Client: The target is a 2Fe-2S ferredoxin-type domain-containing protein: MATIYVTDRDGTEHQIDGTVGQSLMEALRELDYGVEALCGGMCSCATCHVFIESEWYTGLTPPQDDELELLEETESYQVSHSRLSCQVEFAAALAGIRLTIAPEE

The starting binder is this nanobody: QVQLVESGGGLVQPGGSLRLSCAASGFLLNKYWMYWVRQAPGKGPEWLSHMTRRRGFTKYTDSVKGRFTISRDNAKNTLYLQMNSLKPDDTAVYYCVAIEFRRARDMYWGQGTQVTVSS

Structure prediction before any mutation:
């Protein structure tokens, strides 16, 4: 378990615990203010869209082509911040990662 | 008026092949992200594969990767799933699903087609 800092859609920051080895989506989908993840992490529905703070974003594996196409089609897309949380593995090196839940589309 | 109709299911022996079709009406298939999902008795839905709407990038879950191929024919407004090397564990009802992200994430399901793999 390691810490994730999550800013909800109302702008309130929360501190939660994530399980190393699972996706960020797995931690976020259990929150009342979190992501829906309708497709169970198949990178299929943008319901797990988050904004990763720039310090953390640059250290992530870049999004694959399908993730990027989906993100680019959302109205809230932010270059260098947007990721689908189901596509980000929560590794020990990401302890303390900061992110914001994207607006519902 | 959006409708998805799956077909091509049936009984097949292990190792066999089937091609499923999903005919879309009331919308253009290439305006939606398209998915194949299956549900076996007593299990939750398993999302198998998708195709992105514009560029057609594909992804597969590990259980079907290398055996199943998603494709589409925009002229026929039809999505396909080619299933090879079928196993008894592939027995399920197969659904196609269409999702549009920008309009409150509309999600449409077909009625499903039964695939049974047995000796």
């Amino acid at each position: 378990m390691a810490t994730i800092y999550v800013t909800d859609r109302d702008g309130t920051e929360h501190q939660i615990d994530g399980t190393v080895g699972q996706s960020l989506m797995e931690a976020l989908r259990e929150l009342d203010y979190g992501v829906e993840a309708l497709c169970g992490g198949m990178c299929s529905c943008a319901t797990c869209h988050v904004f990763i703070e720039s310090e953390w974003y640059t250290g992530l594996t870049p999004p694959q082509d399908d993730e990027l196409e989906l993100l680019e089609e959302t109205e809230s897309y932010q270059v260098s911040h947007s990721r689908l949380s189901c596509q980000v593995e929560f590794a020990a090196a990401l302890a303390g990662i900061r992110l914001t839940i994207a607006p519902e589309e | 008026q959006v409708q998805l109709v799956e077909s091509g299911g049936g009984l097949v022996q292990p190792g066999g092949s089937l091609r499923l079709s999903c005919a879309a009406s009331g919308f253009l298939l290439n305006k939606y992200w398209m998915y194949w999902v299956r549900q076996a008795p007593g299990k939750g839905p398993e999302w198998l594969s998708h195709m992105t709407r514009r560029r057609g990038f594909t992804k597969y879950t590990d259980s079907v990767k290398g055996r199943f191929t998603i494709s589409r024919d925009n002229a026929k407004n039809t999505l396909y799933l080619q299933m090879n090397s079928l196993k008894p564990d592939d027995t399920a009802v197969y659904y196609c699903v269409a999702i549009e992200f920008r309009r409150a994430r509309d999600m449409y399901w077909g009625q499903g087609t039964q695939v049974t793999v047995s000796s």

Consultant: Every structure and binding outcome here is a computed prediction, with no measurement behind it.

Client: Numbering each chain sequentially, does the binder mutation p.Arg55Ile favour binding or disfavour it?

Consultant: It is predicted to disfavour it. In the template, meaning the best design so far, Arg55 of CDR2 rests against target Glu69 and hydrogen-bonds to it through the backbone. The mutant cannot be placed reliably, but losing a positive charge beside a glutamate is a plausible cost.

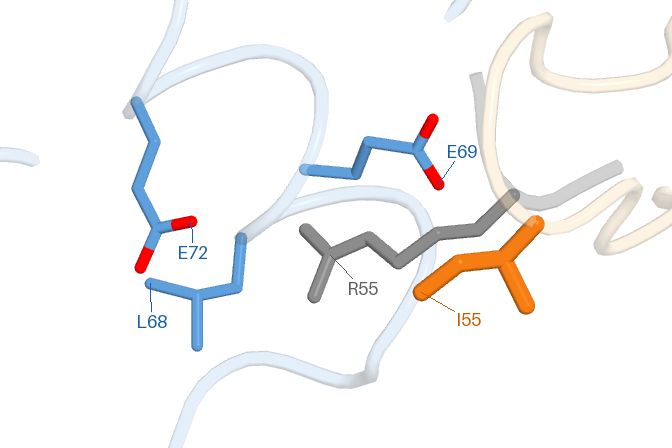
The p.Arg55Ile site near target Leu68, Glu69 and Glu72, with the old side chain gray, the new one orange and target residues blue. These views use one predicted model apiece and draw its polar contacts as dashes; some don't hold up in repeat predictions, and the text doesn't count them.

Client: Is the interaction likely to be reinforced by p.Phe57Lys?

Consultant: No, it is predicted to be undermined. Phe57 in CDR2 lies against target Asp65 and Asp66. Lysine would complement their charge, so the ring's flat surface may matter more, though there is no dependable pose to confirm that.

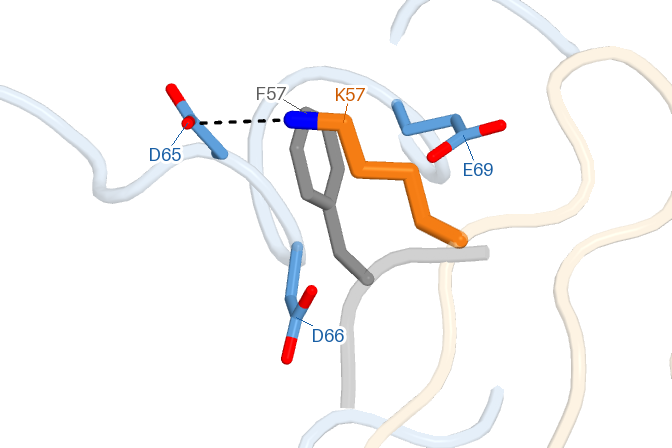
The p.Phe57Lys site with target Asp65, Asp66 and Glu69.

Client: What does p.Phe57Arg do to affinity?

Consultant: It reduces predicted affinity. Again the new contacts are uncertain, but a second positive residue failing to replace the ring suggests that nearby aspartates are not reason enough to add charge.

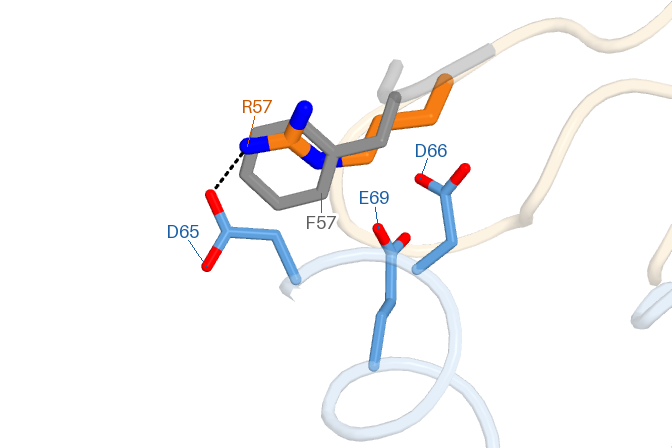
The p.Phe57Arg site with target Asp65, Asp66 and Glu69.

Client: Does the design with p.His50Phe and p.Thr52Asn bind more tightly than the template?

Consultant: No, modelled binding is weaker. In CDR2, His50 hydrogen-bonds to target Asp66 and the Met42 backbone, while binder Thr52 hydrogen-bonds to target Glu69. Phenylalanine cannot make histidine's bonds, and asparagine has a different reach from threonine. With no trustworthy pose, and the mutations paired, neither can be singled out.

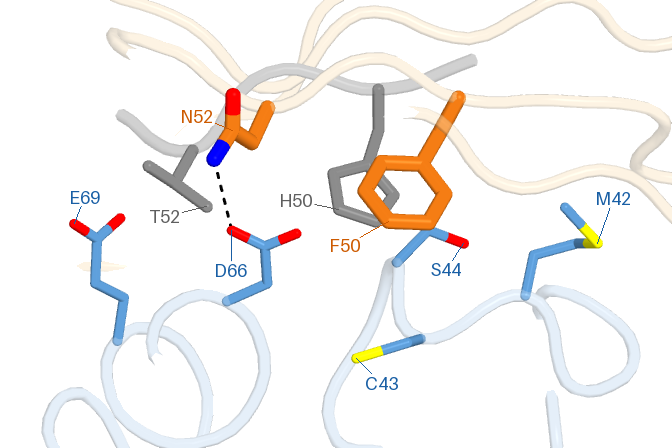
The p.His50Phe and p.Thr52Asn sites with target Met42, Cys43, Ser44, Asp66 and Glu69.

Client: Does p.Phe57Tyr do anything to binding at all?

Consultant: Not really; it is predicted to be neutral, so the template keeps Phe57. Tyrosine retains the ring that lysine and arginine lack, which fits a need for aromatic packing on target Asp65 and Asp66, although its own placement is uncertain.

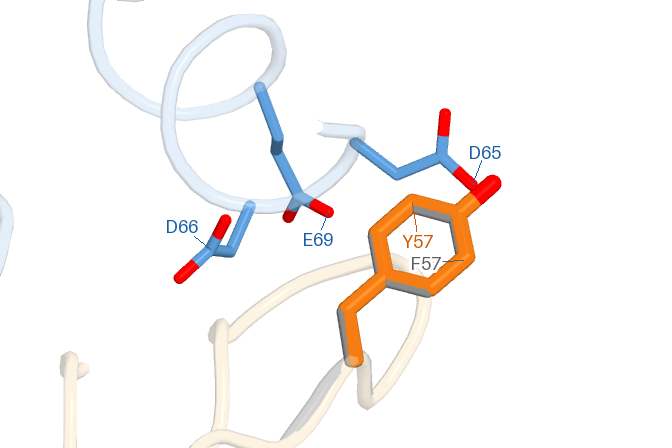
The p.Phe57Tyr site with target Asp65, Asp66 and Glu69.

Client: Would p.Trp33Asn with p.Arg102Asn be expected to raise or lower binding?

Consultant: Neither, by prediction, so the template stands. In CDR1, Asn33 keeps tryptophan's hydrogen bond to target Glu73 but not its packing on Ser44 and Leu70. In CDR3, Asn102 trades a bond to the target's Glu73 backbone for one to the Leu70 backbone, and settles against Cys45, Ala46 and Leu70. Binder Phe101 loses touch with target Cys45 and Ala46, so gains and losses may cancel.

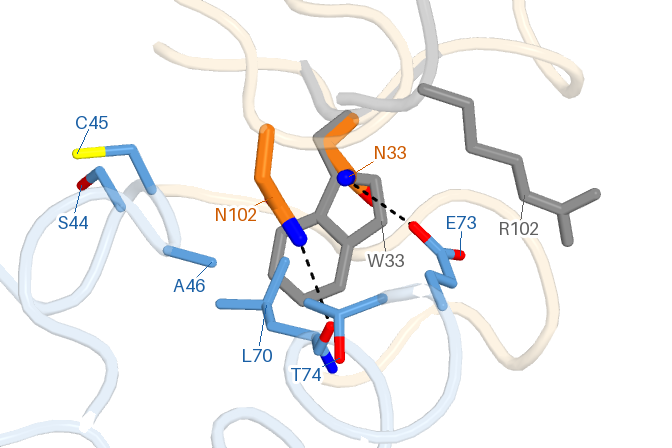
The p.Trp33Asn and p.Arg102Asn sites, old binder overlaid on the new pose, with target Ser44, Cys45, Ala46, Leu70 and Glu73.

Client: Does p.Arg105Glu favour binding or disfavour it?

Consultant: Neither, the predictions suggest, and it is not kept. Reversing this CDR3 charge removes a salt bridge to target Glu36 and leaves the new glutamate without a lasting partner. New contacts elsewhere, including binder Ala104 against target Leu38, may compensate.

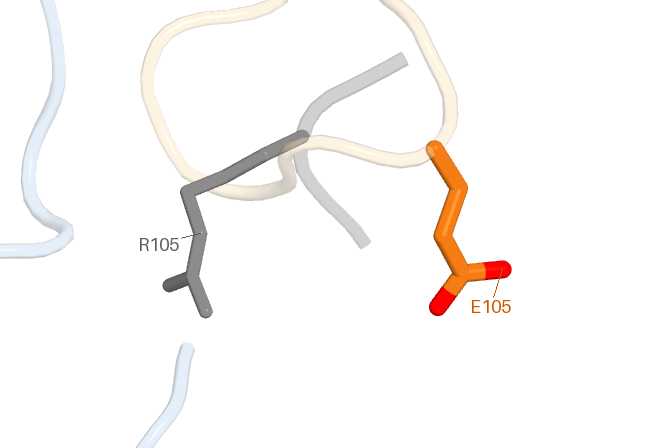
The p.Arg105Glu site, old binder overlaid on the new pose, with no target residue near enough to draw.

Client: Are p.Arg55Lys and p.Phe57Gly together likely to reinforce the interaction?

Consultant: No, they are expected to undermine it. Lysine preserves the charge beside target Glu69, but glycine removes the ring covering target Asp65 and Asp66 and may loosen CDR2. That fits the earlier losses at binder position 57, though the pose is unresolved and lysine could contribute.

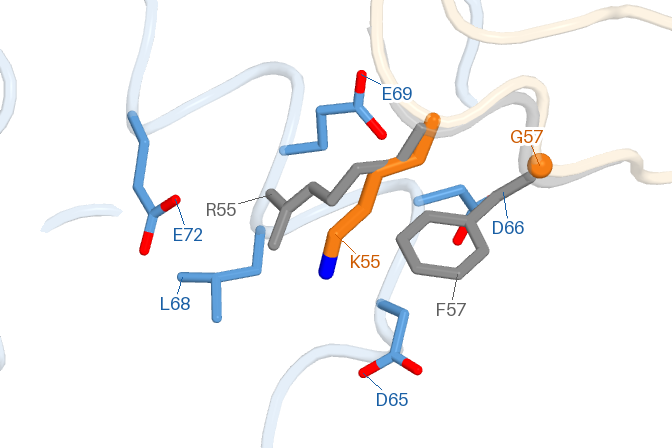
The p.Arg55Lys and p.Phe57Gly sites with target Asp65, Asp66, Leu68, Glu69 and Glu72.

Client: What do p.Trp33Leu and p.Arg102Lys do to affinity?

Consultant: They leave predicted affinity about the same, and neither is adopted. Binder Leu33 still sits against target Ser44 and Leu70, without the hydrogen bond to Glu73. Binder Lys102 gives up arginine's bond to the target backbone and only grazes Glu73, Glu75 and Glu105 there. Hydrophobic packing at position 33 may suffice in this setting.

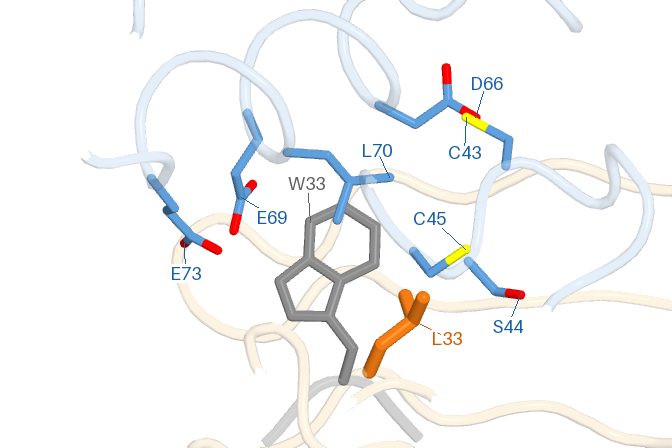
The p.Trp33Leu site with target Ser44, Asp66, Glu69, Leu70 and Glu73.

Client: Does the p.Phe101Val design bind more tightly than the template?

Consultant: Yes, it is predicted to, and it becomes the template. In CDR3, valine keeps the packing on target Cys45 and Leu70, and its backbone now hydrogen-bonds to that of target Ala46. The smaller side chain may let the main chains approach. Binder Arg102 also exchanges its bond to the target's Glu73 backbone for a salt bridge with Glu105.

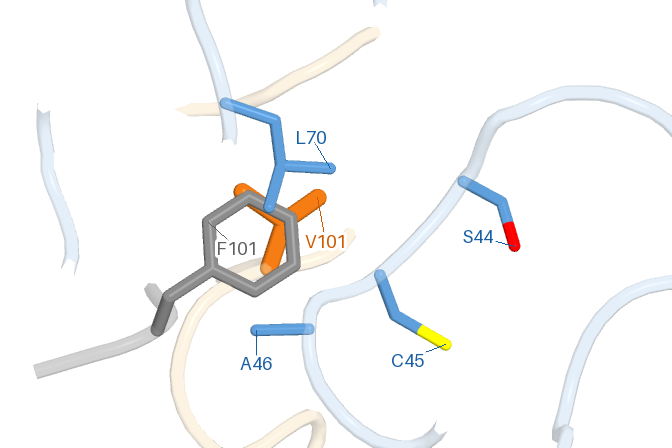
The p.Phe101Val site with target Ser44, Cys45, Ala46 and Leu70.

Client: Do p.Ile99Pro and p.Arg102Gly do anything to binding?

Consultant: Yes, they greatly weaken predicted binding. Binder Ile99 has no persistent target contact, whereas Arg102 forms salt bridges with target Glu75 and Glu105. Glycine cannot make those, and either mutation could distort CDR3, but no reliable pose shows what happens.

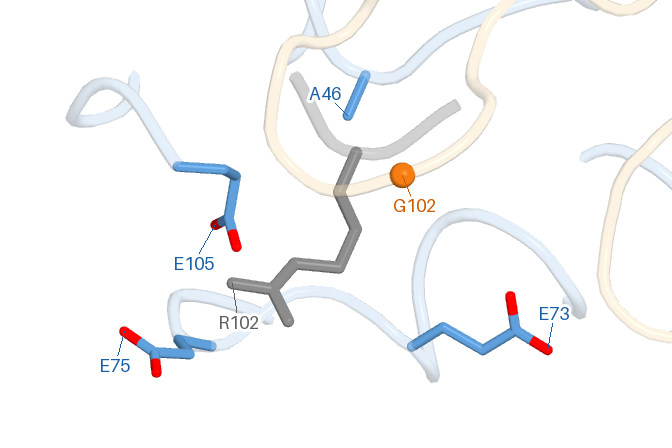
The p.Arg102Gly site, variant overlaid on the earlier pose, with target Ala46, Glu73, Glu75 and Glu105.

Client: Would p.Lys59Arg with p.Ala104Pro raise or lower binding?

Consultant: Raise it, by prediction, and both enter the template. In CDR2, Arg59 keeps lysine's salt bridge to target Asp66 and hydrogen bonds to Gln64 and Gln87, while its packing shifts from Met42 to Cys43. In CDR3, Pro104 extends alanine's contact with target Leu38 to Cys45 and Thr47, and its ring may stiffen the loop. Either or both could be responsible.

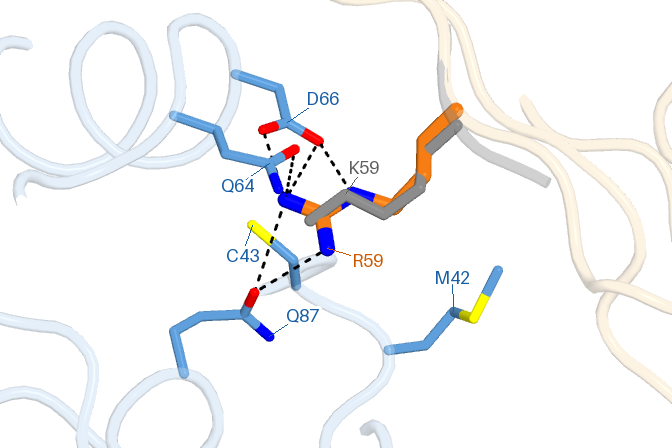
The p.Lys59Arg site with target Met42, Cys43, Gln64, Asp66 and Gln87.

Client: Does p.Tyr35Gln favour binding or disfavour it?

Consultant: It favours modelled binding and is carried forward. Tyr35 in CDR1 presses on target Ser44 and bonds to its backbone, whereas glutamine only brushes it. However, binder Trp33 now packs against that serine and binder His50 hydrogen-bonds to it, so removing the ring may let its neighbours fit better.

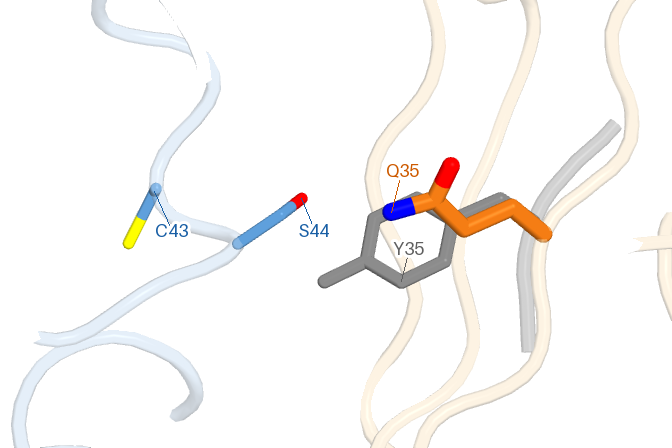
The p.Tyr35Gln site with target Cys43 and Ser44.

Client: Is the interaction likely to be reinforced by p.Trp33Asn with p.Gly56Ile?

Consultant: No, it is predicted to be severely undermined. The template's Trp33 spans target Ser44, Asp66, Glu69, Leu70 and Glu73, while asparagine offers just a bond to the Ser44 backbone. In CDR2, Ile56 hardly reaches target Glu69, like the glycine before it. Lost packing and loop strain from replacing glycine could both contribute.

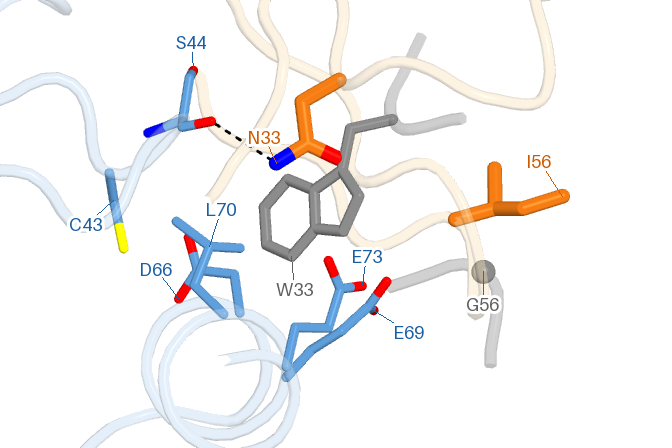
The p.Trp33Asn and p.Gly56Ile sites with target Ser44, Asp66, Glu69, Leu70 and Glu73.

Client: What does p.Trp33Asn do to affinity when paired with p.Arg105Met?

Consultant: The pair reduces computed affinity. Tryptophan's broad contact again disappears, and binder Met105 lies against target Thr47 in place of arginine's salt bridge to Glu36 and packing on Leu38. Losing that bridge is tolerated in an earlier design, which points tentatively to position 33.

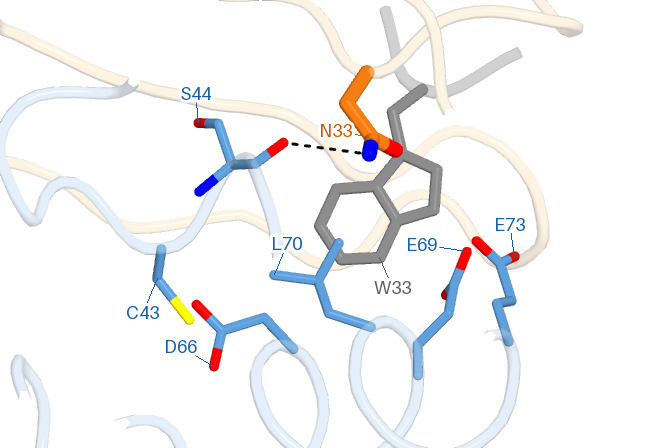
The p.Trp33Asn site with target Cys43, Ser44, Asp66, Glu69, Leu70 and Glu73.

Client: Does the design with p.Trp33Asn and p.Arg55Tyr bind more tightly than the template?

Consultant: No, predicted binding is weaker. Binder Tyr55 keeps the backbone bond and packing with target Glu69 but loses salt bridges to Glu69 and Glu72. Binder Asn33 again bonds only to target Ser44. Its earlier neutral showing may reflect help from p.Arg102Asn, or a template in which tryptophan covers less of the target.

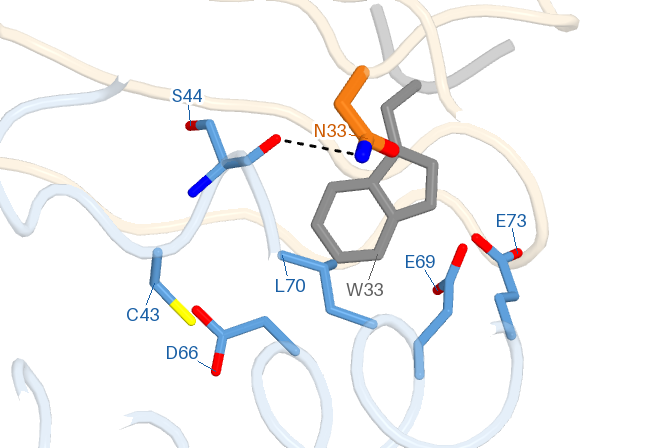
The p.Trp33Asn site amid target Cys43, Ser44, Asp66, Glu69, Leu70 and Glu73.

Client: Would p.Arg55Tyr with p.Met107Ala be expected to raise or lower binding?

Consultant: It is expected to raise it, and both are kept. Binder Tyr55 again holds target Glu69 without the salt bridges, and binder Arg53 gains a backbone hydrogen bond to that glutamate. At CDR3 position 107, neither methionine nor alanine makes steady contact. The contacts do not clearly explain the gain, and neither mutation is tested alone.

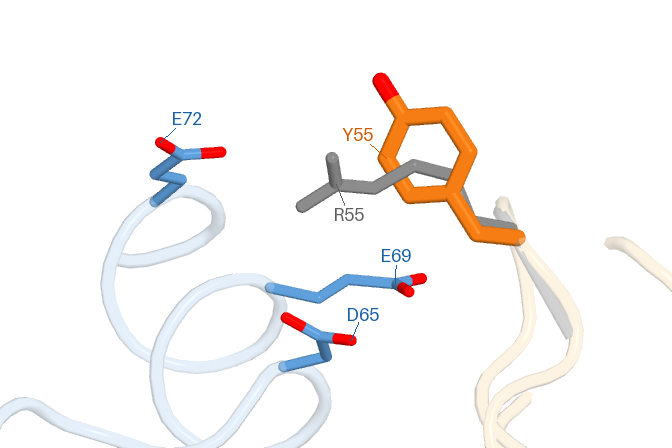
The p.Arg55Tyr site with target Asp65, Glu69 and Glu72.

Client: Which design is best overall?

Consultant: The one carrying p.Tyr35Gln, p.Arg55Tyr, p.Lys59Arg, p.Phe101Val, p.Ala104Pro and p.Met107Ala, which has a confidently modelled interface and is predicted to bind far better than the start: QVQLVESGGGLVQPGGSLRLSCAASGFLLNKYWMQWVRQAPGKGPEWLSHMTRRYGFTRYTDSVKGRFTISRDNAKNTLYLQMNSLKPDDTAVYYCVAIEVRRPRDAYWGQGTQVTVSS

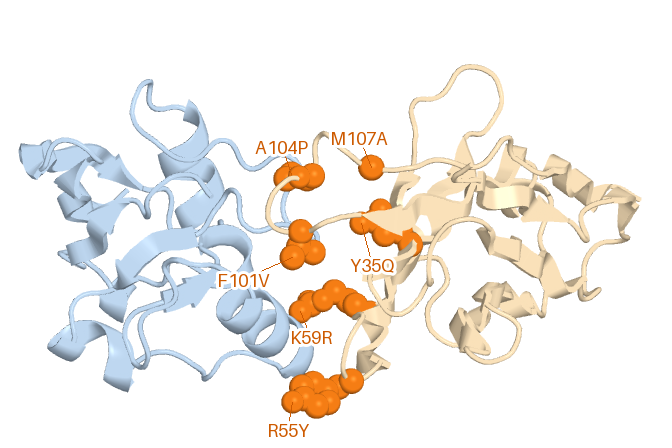
The final complex, target pale blue and binder pale orange, with side chains that differ from the start as orange spheres.

Client: What does this target want from a binder?

Consultant: Along its acidic helical surface, the predictions favour aromatic packing from binder Trp33 and Phe57, hydrogen bonds from His50 and Thr52, and positive side chains at 53 and 59. Binder Arg102 adds salt bridges to the target's loop glutamates. Against the target loop around Ser44 and Cys45, they favour less bulk, with binder Gln35 and Val101, and they accommodate Pro104, which arrives together with Arg59.

They disfavour replacing the ring at binder position 57 with a positive charge, and isoleucine at 55, where tyrosine can nonetheless serve. On evidence from paired mutations only, they also argue against asparagine at 33 once tryptophan packs broadly, changing His50 and Thr52 together, isoleucine at 56, and proline at 99 with glycine at 102.